# A Helical Minibinder against Peptide Methionine Sulfoxide Reductase MsrA

The target is peptide methionine sulfoxide reductase MsrA, an enzyme that returns oxidized methionine to its normal form. The binder is a 67-residue helical minibinder.

Target sequence: MENLSPQSEATIEKATFAGGCFWCMVKPFHKYEGVLEVVSGYTGGHVPNPTYEQVCSETTGHYEAVQVTFDSAIISYPEILDIFWQSVDPTDAGGQFGDRGSSYKTAIFYHSEKQKEQAQQSKEKTQNSGPFQLPIVTPILPAQEFYPAEDYHQDYYKKNPSHYGRYFVGSGRAGFLERHWKKEAE

Starting design: HKSFEEFFDKMIELGSQIQVSDDIDEPWRELDELMEEARKYIEDEEELKELEELYEFIKELYKKRKQ

In silico complex, binder last:
């Protein structure tokens, strides 16, 4: 039985991103109207139902990732992509900041051909008009099964603020983002 | 009064400036004043502990940059 109009379901989309440590990838999206949910998890690999420790061993092929559920009538996928680019070093082929290895690499996982095209356009725009001097290496990949991470990892920034903050600054992420994006704010 | 979130976010901002700016003495003074303000207004002991831990971490970054 259909309980919802096709239009209301047609505006709810998912966006899936790998940007290194998923603790750091939740807060940037959560503050925006139209973002309904952000889930930390694993995707892109070959092991079903992986644990955090398995992914960290880099034997599963999985990325640490976040999946954003959003209302496209309120915030567009290109706007979601802009948040992603402002959260990562997309020129780093070996990881993110202090986190090295394949599970910490960047990736965009598209859920439709429209998202694929929008991601490609956004990547080109960011390369040409953004603050990055090196080539953007972030791949644009088809979405695969997304495995939510253990409950301990969900909304980590709320549950363990000091540890999150020390990691966000201490890994080099905060300084990188400050150097590349916030120079004009001051 | 600033909320816990407002204190926390400002500490992160100042910490990032202390990590990357050429002149880090001004953001350090601002951080020190911010922590003093937080001690006056944050009543929740766990929230204050969280801010103190972050403050002490950033203080060590500042000391390292000044060496």
């Amino acid at each position: 039985m259909e309980n919802l109009s096709p239009q209301s379901e047609a505006t709810i989309e998912k966006a899936t991103f790998a940007g290194g440590c998923f603790w750091c990838m939740v807060k940037p999206f959560h503050k925006y109207e139209g973002v309904l949910e952000v889930v930390s998890g694993y995707t892109g690999g070959h092991v079903p139902n992986p644990t955090y420790e398995q992914v960290c061993s880099e034997t599963t092929g999985h990325y640490e990732a976040v999946q954003v559920t959003f209302d496209s009538a309120i915030i567009s996928y290109p706007e979601i992509l802009d948040i992603f680019w402002q959260s990562v070093d997309p020129t780093d082929a070996g990881g993110q900041f202090g986190d090295r290895g394949s599970s910490y690499k960047t990736a965009i996982f598209y859920h439709s051909e429209k998202q694929k095209e929008q991601a490609q356009q956004s990547k080109e725009k960011t390369q040409n008009s953004g603050p990055f001097q090196l080539p953007i290496v972030t791949p644009i990949l088809p979405a695969q099964e997304f495995y939510p991470a253990e409950d301990y990892h969900q909304d980590y920034y709320k549950k363990n603020p000091s540890h999150y903050g020390r990691y966000f600054v201490g890994s080099g992420r905060a300084g990188f983002l400050e150097r590349h994006w916030k120079k004009e704010a001051e | 009064h600033k909320s816990f979130e407002e204190f926390f976010d400002k500490m992160i901002e100042l910490g990032s400036q202390i990590q990357v700016s050429d002149d880090i003495d001004e953001p350090w003074r601002e951080l020190d004043e911010l922590m003093e303000e937080a001690r006056k207004y944050i009543e929740d002991e766990e929230e204050l502990k969280e801010l103190e831990e972050l403050y002490e971490f950033i203080k060590e970054l500042y000391k390292k940059r000044k060496q």

The structures and the binding effects described here all came from computation; none was measured.

In the starting model, the binder's first and third helices lay against a mostly helical target surface. On helix 1, Phe4 and Phe8 packed on the target's Pro161, with Phe8 also reaching its Tyr164 and Gly165. Asp9 formed a salt bridge with the target's Lys27, and Ile12 packed on its Gly165, Phe168 and Val169. Further along, Ser16, Gln19 and Val20 met the target's stretch from Ala174 to Arg179, Gln19 also bonding to the backbone of Val169. On helix 3, Glu50 and Glu53 sat at the target's Ser162, with Glu53 also paired to its Arg166, while Leu54 and Phe57 covered Arg166 and its neighbors. Each mutant below is compared with the best design so far, which at first was this one.

## F57L

The F57L mutant came out far behind in the prediction. Helix 3's Phe57 had packed on the target's Arg166, Val169 and Gly170; Leu57 kept the first two but lost Gly170, and neighboring Leu54 no longer packed on Arg166. A likely reason is that leucine offers less surface than phenylalanine's broad ring. The starting design was kept.

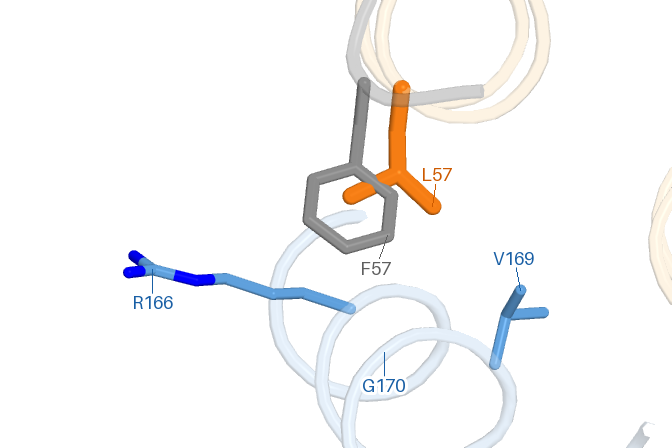
F57L on helix 3, with the old side chain gray, the new one orange and the target's Arg166, Val169 and Gly170 blue. These views use one predicted model apiece and draw its polar contacts as dashes; the discussion ignores those that don't recur across predictions.

## I12W + E50D + E53V + L54F

With I12W + E50D + E53V + L54F, the modelled interaction got much weaker. The binder could no longer be placed reliably on the target, so no new contacts can be read. The old ones included Ile12's packing on the target's Phe168 and Val169, and Glu53's salt bridge with its Arg166. Two larger aromatic side chains and a lost charge may each have contributed, but the four changes cannot be separated.

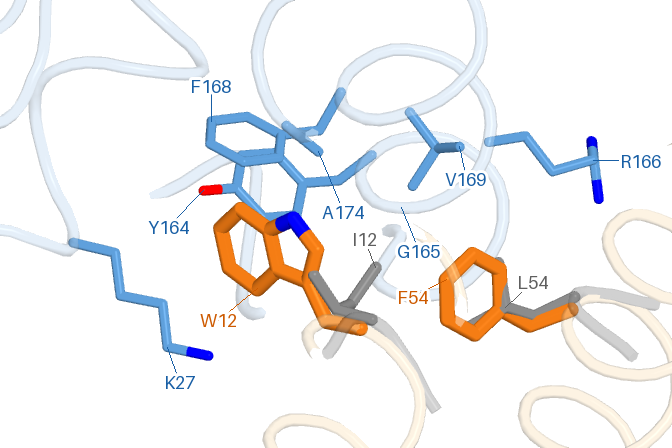
I12W and L54F, drawn with the target's Lys27, Tyr164, Gly165, Arg166, Phe168, Val169 and Ala174.

## F8Q

F8Q was predicted to impair binding severely. Phe8 had packed on the target's Pro161, Tyr164 and Gly165. Gln8 instead made hydrogen bonds to the target's Lys27 and to the backbone of Pro161, while Gln19 lost its bond to the backbone of Gly175. The polar side chain probably could not repay the lost nonpolar packing. The starting design still stood.

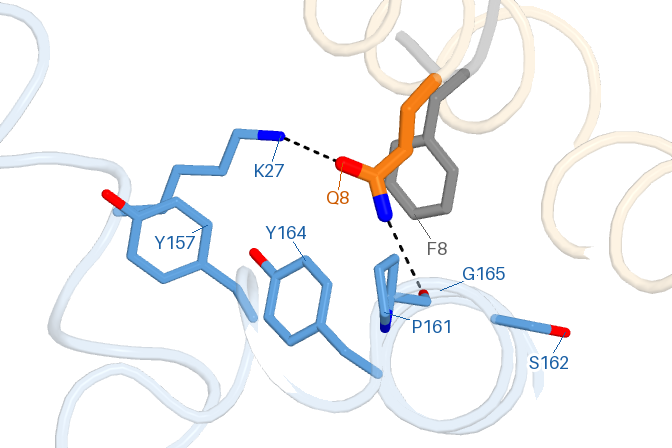
F8Q on helix 1, beside the target's Lys27, Tyr157, Pro161, Ser162, Tyr164 and Gly165.

## D9G

The D9G mutant ranked worse, a plain loss. Asp9 had held the target's Lys27 in a salt bridge; Gly9, having no side chain, made no lasting contact with the target. Losing a negative charge opposite a lysine is the simplest explanation. Asp9 was retained.

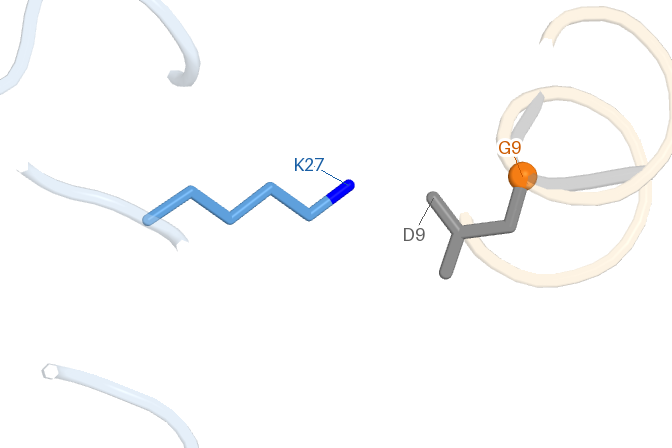
D9G on helix 1, facing the target's Lys27.

## V20I + E50D + E53A + L61Y

The combination V20I + E50D + E53A + L61Y scored far below the best design so far. Ile20 kept all of Val20's contacts, and Tyr61 gained packing and a hydrogen bond to the backbone of the target's Gly170. Against that, Asp50 lost Glu50's bond to the backbone of Ser162, and Ala53 lost the salt bridge with Arg166. The missing charge at position 53 may have mattered, though no single change can be blamed.

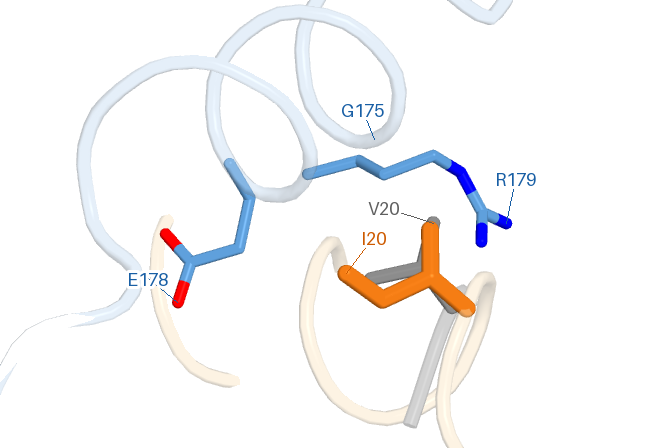
V20I on helix 1, near the target's Gly175, Glu178 and Arg179.

## S16G

S16G came out ahead in the prediction, and Gly16 was carried forward. Ser16 had packed on the target's Ala174 and Glu178 and hydrogen-bonded to Glu178; Gly16 made only marginal contact there. Val20 also stopped packing on Glu178, and the binder's Glu13 moved near that residue, a pairing of like charges. These contacts do not explain the gain.

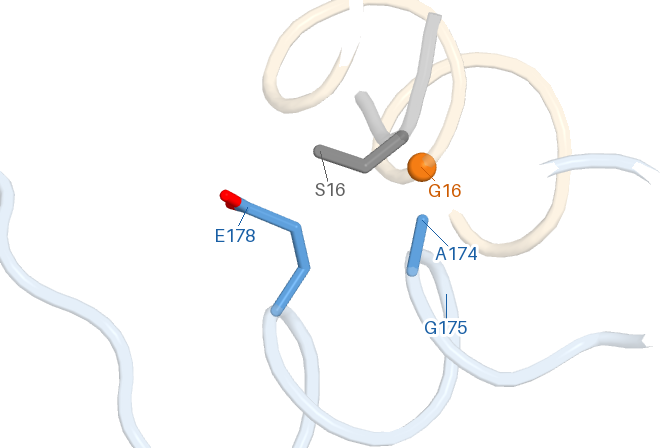
S16G on helix 1, close to the target's Ala174, Gly175 and Glu178.

## F8L + Q19F + V20I + F57L

Built on the Gly16 design, the F8L + Q19F + V20I + F57L mutant ranked far worse. Leu8 still packed on the target's Pro161 and Tyr164 but not Gly165. Phe19 gave up Gln19's hydrogen bonds to the backbone of Val169 and Gly175 for packing on Gly172. Ile20 added contact with Glu178, while Leu57 kept only Arg166. F57L had already failed alone in the starting design, so it may well have contributed here, but the group does not prove it.

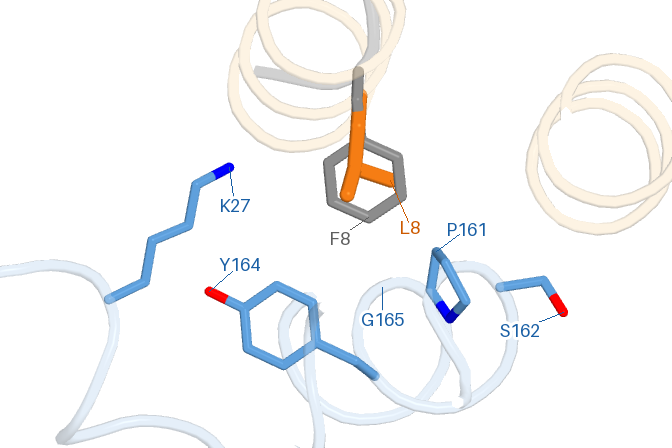
F8L on helix 1, with the target's Lys27, Pro161, Ser162, Tyr164 and Gly165.

## E5D + E13H + G16H + Q19W

For E5D + E13H + G16H + Q19W, the prediction fell far behind. No trustworthy placement of the binder emerged, so the fate of each contact is unknown. Before the changes, Glu5 had paired with the target's Lys27, and Gln19 had bonded to the backbone of Val169 and Gly175. Bulky histidine and tryptophan side chains on helix 1 may have crowded the interface, but their separate effects remain unresolved.

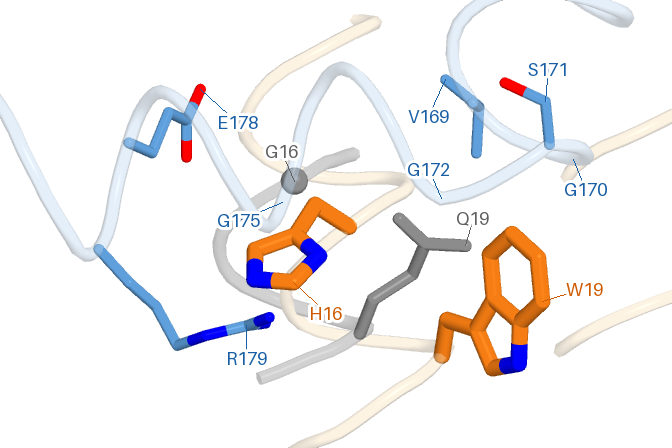
G16H and Q19W, shown with the target's Val169, Gly170, Ser171, Gly172, Gly175, Glu178 and Arg179.

## E50Q

The E50Q mutant ranked level with the best design so far. Gln50 reproduced Glu50's contacts: packing on the target's Pro161 and Ser162, and a hydrogen bond to the backbone of Ser162. The negative charge therefore seems to have added little at this position. Glu50 stayed for the moment, since the change brought no improvement.

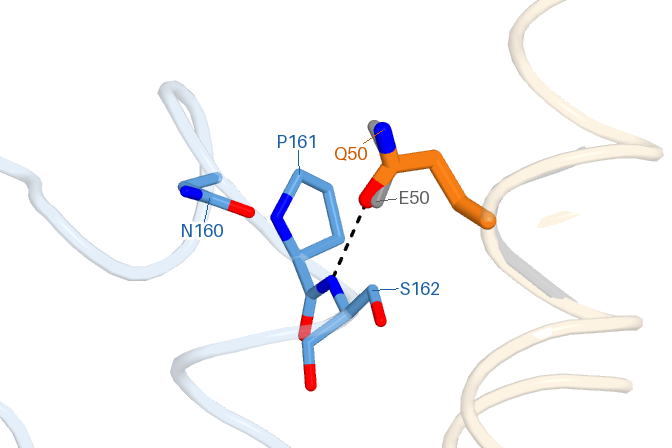
E50Q on helix 3, by the target's Asn160, Pro161 and Ser162.

## F8L + D9E + Q19T + E50Q

The F8L + D9E + Q19T + E50Q mutant was predicted to improve binding, and all four changes were carried forward alongside Gly16. Leu8 kept Phe8's packing on the target's Pro161 and Tyr164, though not Gly165. Glu9 paired with Lys31 as well as Lys27, perhaps because glutamate is longer than aspartate. Thr19 gave up Gln19's hydrogen bonds, Gln50 preserved Glu50's contacts, and Ile12 newly packed on Tyr164. E50Q alone had been neutral, but how the other three shared the gain is unknown.

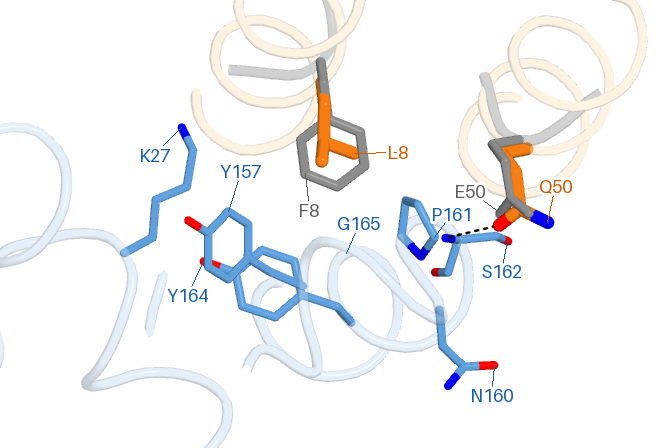
F8L and E50Q, together with the target's Lys27, Tyr157, Asn160, Pro161, Ser162, Tyr164 and Gly165.

## I12F + E53W + F57P + L61F

I12F + E53W + F57P + L61F left the modelled interaction far weaker. The binder again lost any dependable position on the target. Proline is a known helix breaker, so F57P may have disturbed helix 3 as well as removing an aromatic contact. E53W also removed the charge facing the target's Arg166. The result cannot be assigned to either one.

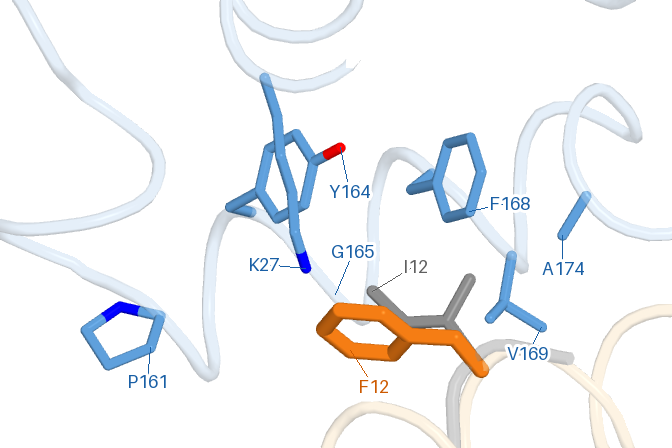
I12F on helix 1, among the target's Lys27, Pro161, Tyr164, Gly165, Phe168, Val169 and Ala174.

## Q50S

Q50S made practically no difference to the predicted ranking. Ser50 still packed on the target's Pro161 and Ser162 but lost Gln50's hydrogen bond to the backbone of Ser162. That bond apparently counted for little in the prediction. Gln50 remained in the best design so far.

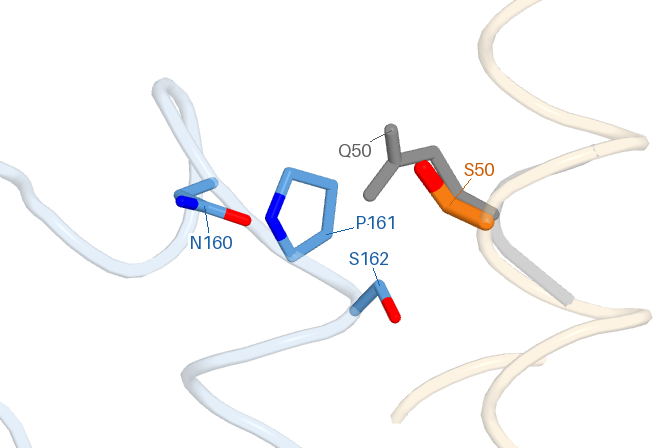
Q50S on helix 3, beside the target's Asn160, Pro161 and Ser162.

## F57Y

The F57Y mutant held even with its parent in the prediction. Tyr57 preserved all of Phe57's packing, on the target's Arg166, Val169 and Gly170. Tyrosine keeps the large aromatic ring, which probably explains why its added hydroxyl was tolerated. With no gain to carry forward, Phe57 stayed.

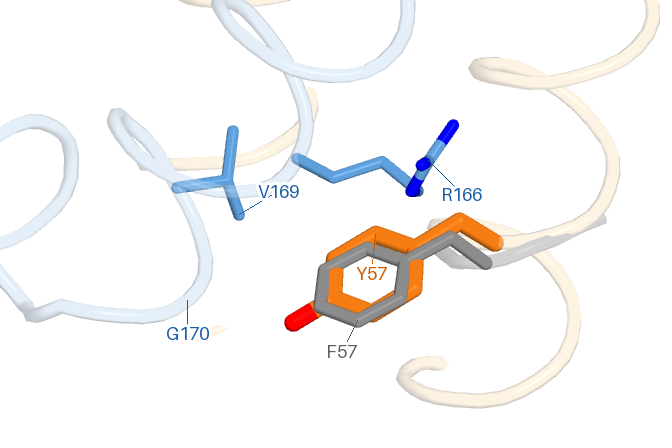
F57Y on helix 3, over the target's Arg166, Val169 and Gly170.

## E9R + Q50I + E53F + L54F

E9R + Q50I + E53F + L54F was predicted to impair binding greatly, and the model could not settle on a binding position. Glu9 had paired with the target's Lys27 and Lys31, so an arginine there would face like charges. E53F also removed the negative partner of Arg166. These charge losses are plausible causes, but the two remaining changes may have contributed too.

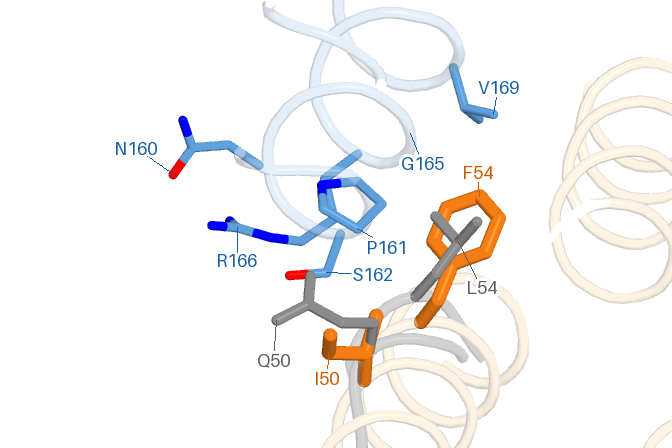
Q50I and L54F, with the target's Asn160, Pro161, Ser162, Gly165, Arg166 and Val169.

## I12V + E13Q + E53L + L54N

The I12V + E13Q + E53L + L54N mutant scored below the best design so far, by a plain margin. Asn54 gained hydrogen bonds to the target's Arg166 and the backbone of Ser162. However, Val12 lost Tyr164, Leu53 lost the salt bridge with Arg166, and Glu9 no longer paired with Lys31. The added polar contacts evidently did not make up for the combined losses.

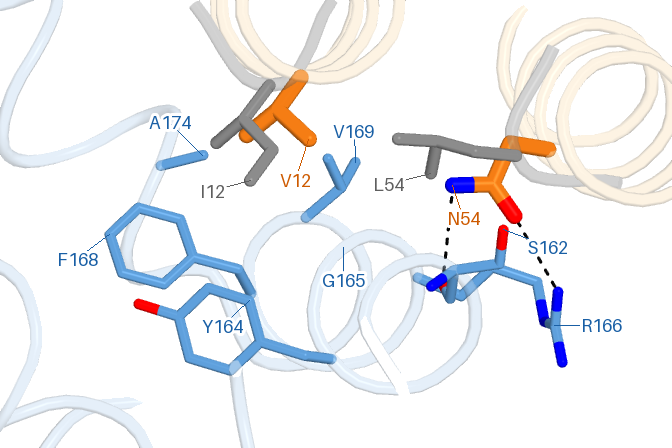
I12V and L54N, near the target's Ser162, Tyr164, Gly165, Arg166, Phe168, Val169 and Ala174.

## E13L + G16S + E53H + F57Y

With E13L + G16S + E53H + F57Y, the mutant ranked far worse. Leu13 barely met the target's Glu178, Ser16 packed on Ala174, and His53 lost both the hydrogen bond to Ser162 and the salt bridge with Arg166. Tyr57 lost Val169 here, but F57Y alone had been neutral. The other changes, or their combination, are therefore the likelier source of the loss.

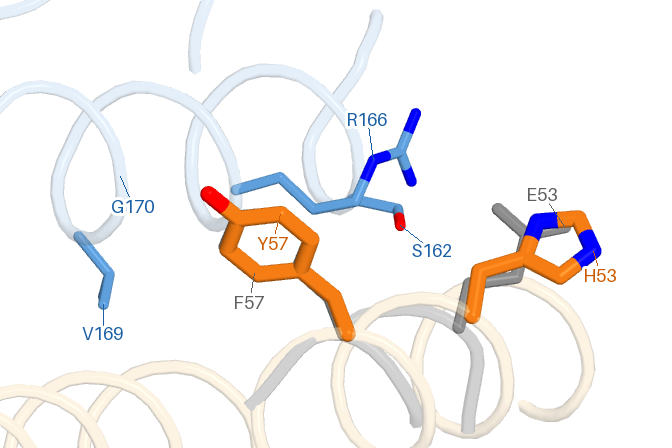
E53H and F57Y, against the target's Ser162, Arg166, Val169 and Gly170.

## F57H

F57H fell plainly behind in the prediction. His57 packed only on the target's Arg166, losing Val169 and Gly170, and Leu8 no longer packed on Tyr164. Histidine is aromatic, but its smaller, more polar ring probably suited this nonpolar contact less well. Phe57 was kept.

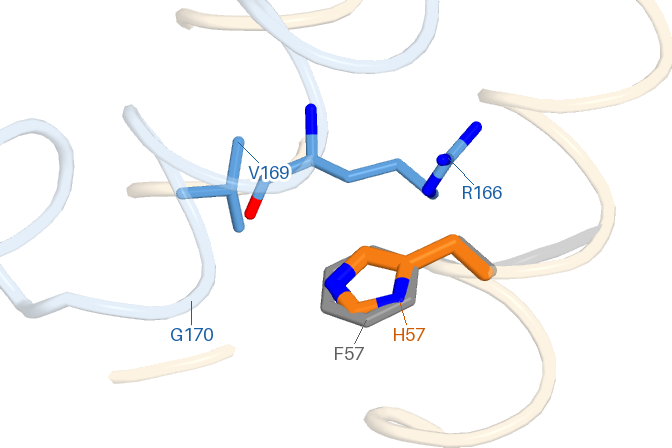
F57H on helix 3, facing the target's Arg166, Val169 and Gly170.

## F4P + E13R + E53I + F57L

The F4P + E13R + E53I + F57L mutant was predicted to bind less well, again by a plain margin. Arg13 replaced a like-charge approach with a salt bridge to the target's Glu178. Yet Pro4 lost Phe4's packing on Pro161, Ile53 lost the pairing with Arg166, and Leu57 kept only Arg166. One favorable charge pair evidently could not offset the combined changes.

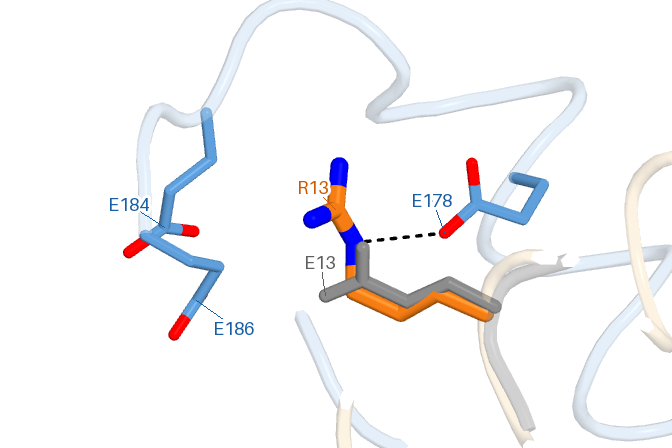
E13R on helix 1, with the target's Glu178, Glu184 and Glu186.

## The final design

The overall best was the design carrying S16G + F8L + D9E + Q19T + E50Q, which ranked far better than the starting design in the prediction.

Final design: HKSFEEFLEKMIELGGQITVSDDIDEPWRELDELMEEARKYIEDEEELKQLEELYEFIKELYKKRKQ

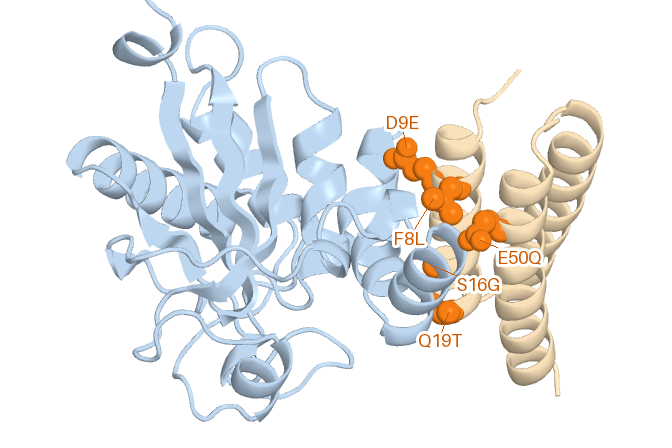
The whole final complex, with the target pale blue, the binder pale orange and the side chains that differ from the start as orange spheres.

## What this target wants from a binder

The predictions favor a nonpolar strip on helix 1, with acids beside it. Position 8 needs a nonpolar side chain against the target's Pro161 and Tyr164: glutamine failed alone, while leucine worked within a successful group. Position 9 needs a negative charge facing Lys27, and glutamate can also reach Lys31. Isoleucine at position 12 is a sound choice, although its replacements were tested only in losing groups. Glycine is favored at position 16, for reasons the contacts leave open.

On helix 3, position 57 calls for a large aromatic side chain, phenylalanine or tyrosine; leucine and histidine each fell behind alone. Glu53 is worth keeping for the target's Ser162 and Arg166, and Leu54 for Gly165 and Arg166, though neither was tested in isolation. Position 50 is more forgiving, since glutamate, glutamine and serine ranked about equally.

The predictions advise against a polar side chain at position 8, loss of the acid at position 9 and a smaller side chain at position 57. Bulky aromatics at positions 12, 19 and 54 appeared only in losing groups, so they call for caution rather than a firm ban. More contacts did not always mean a better prediction: glycine at position 16 gave contacts up and still came out ahead.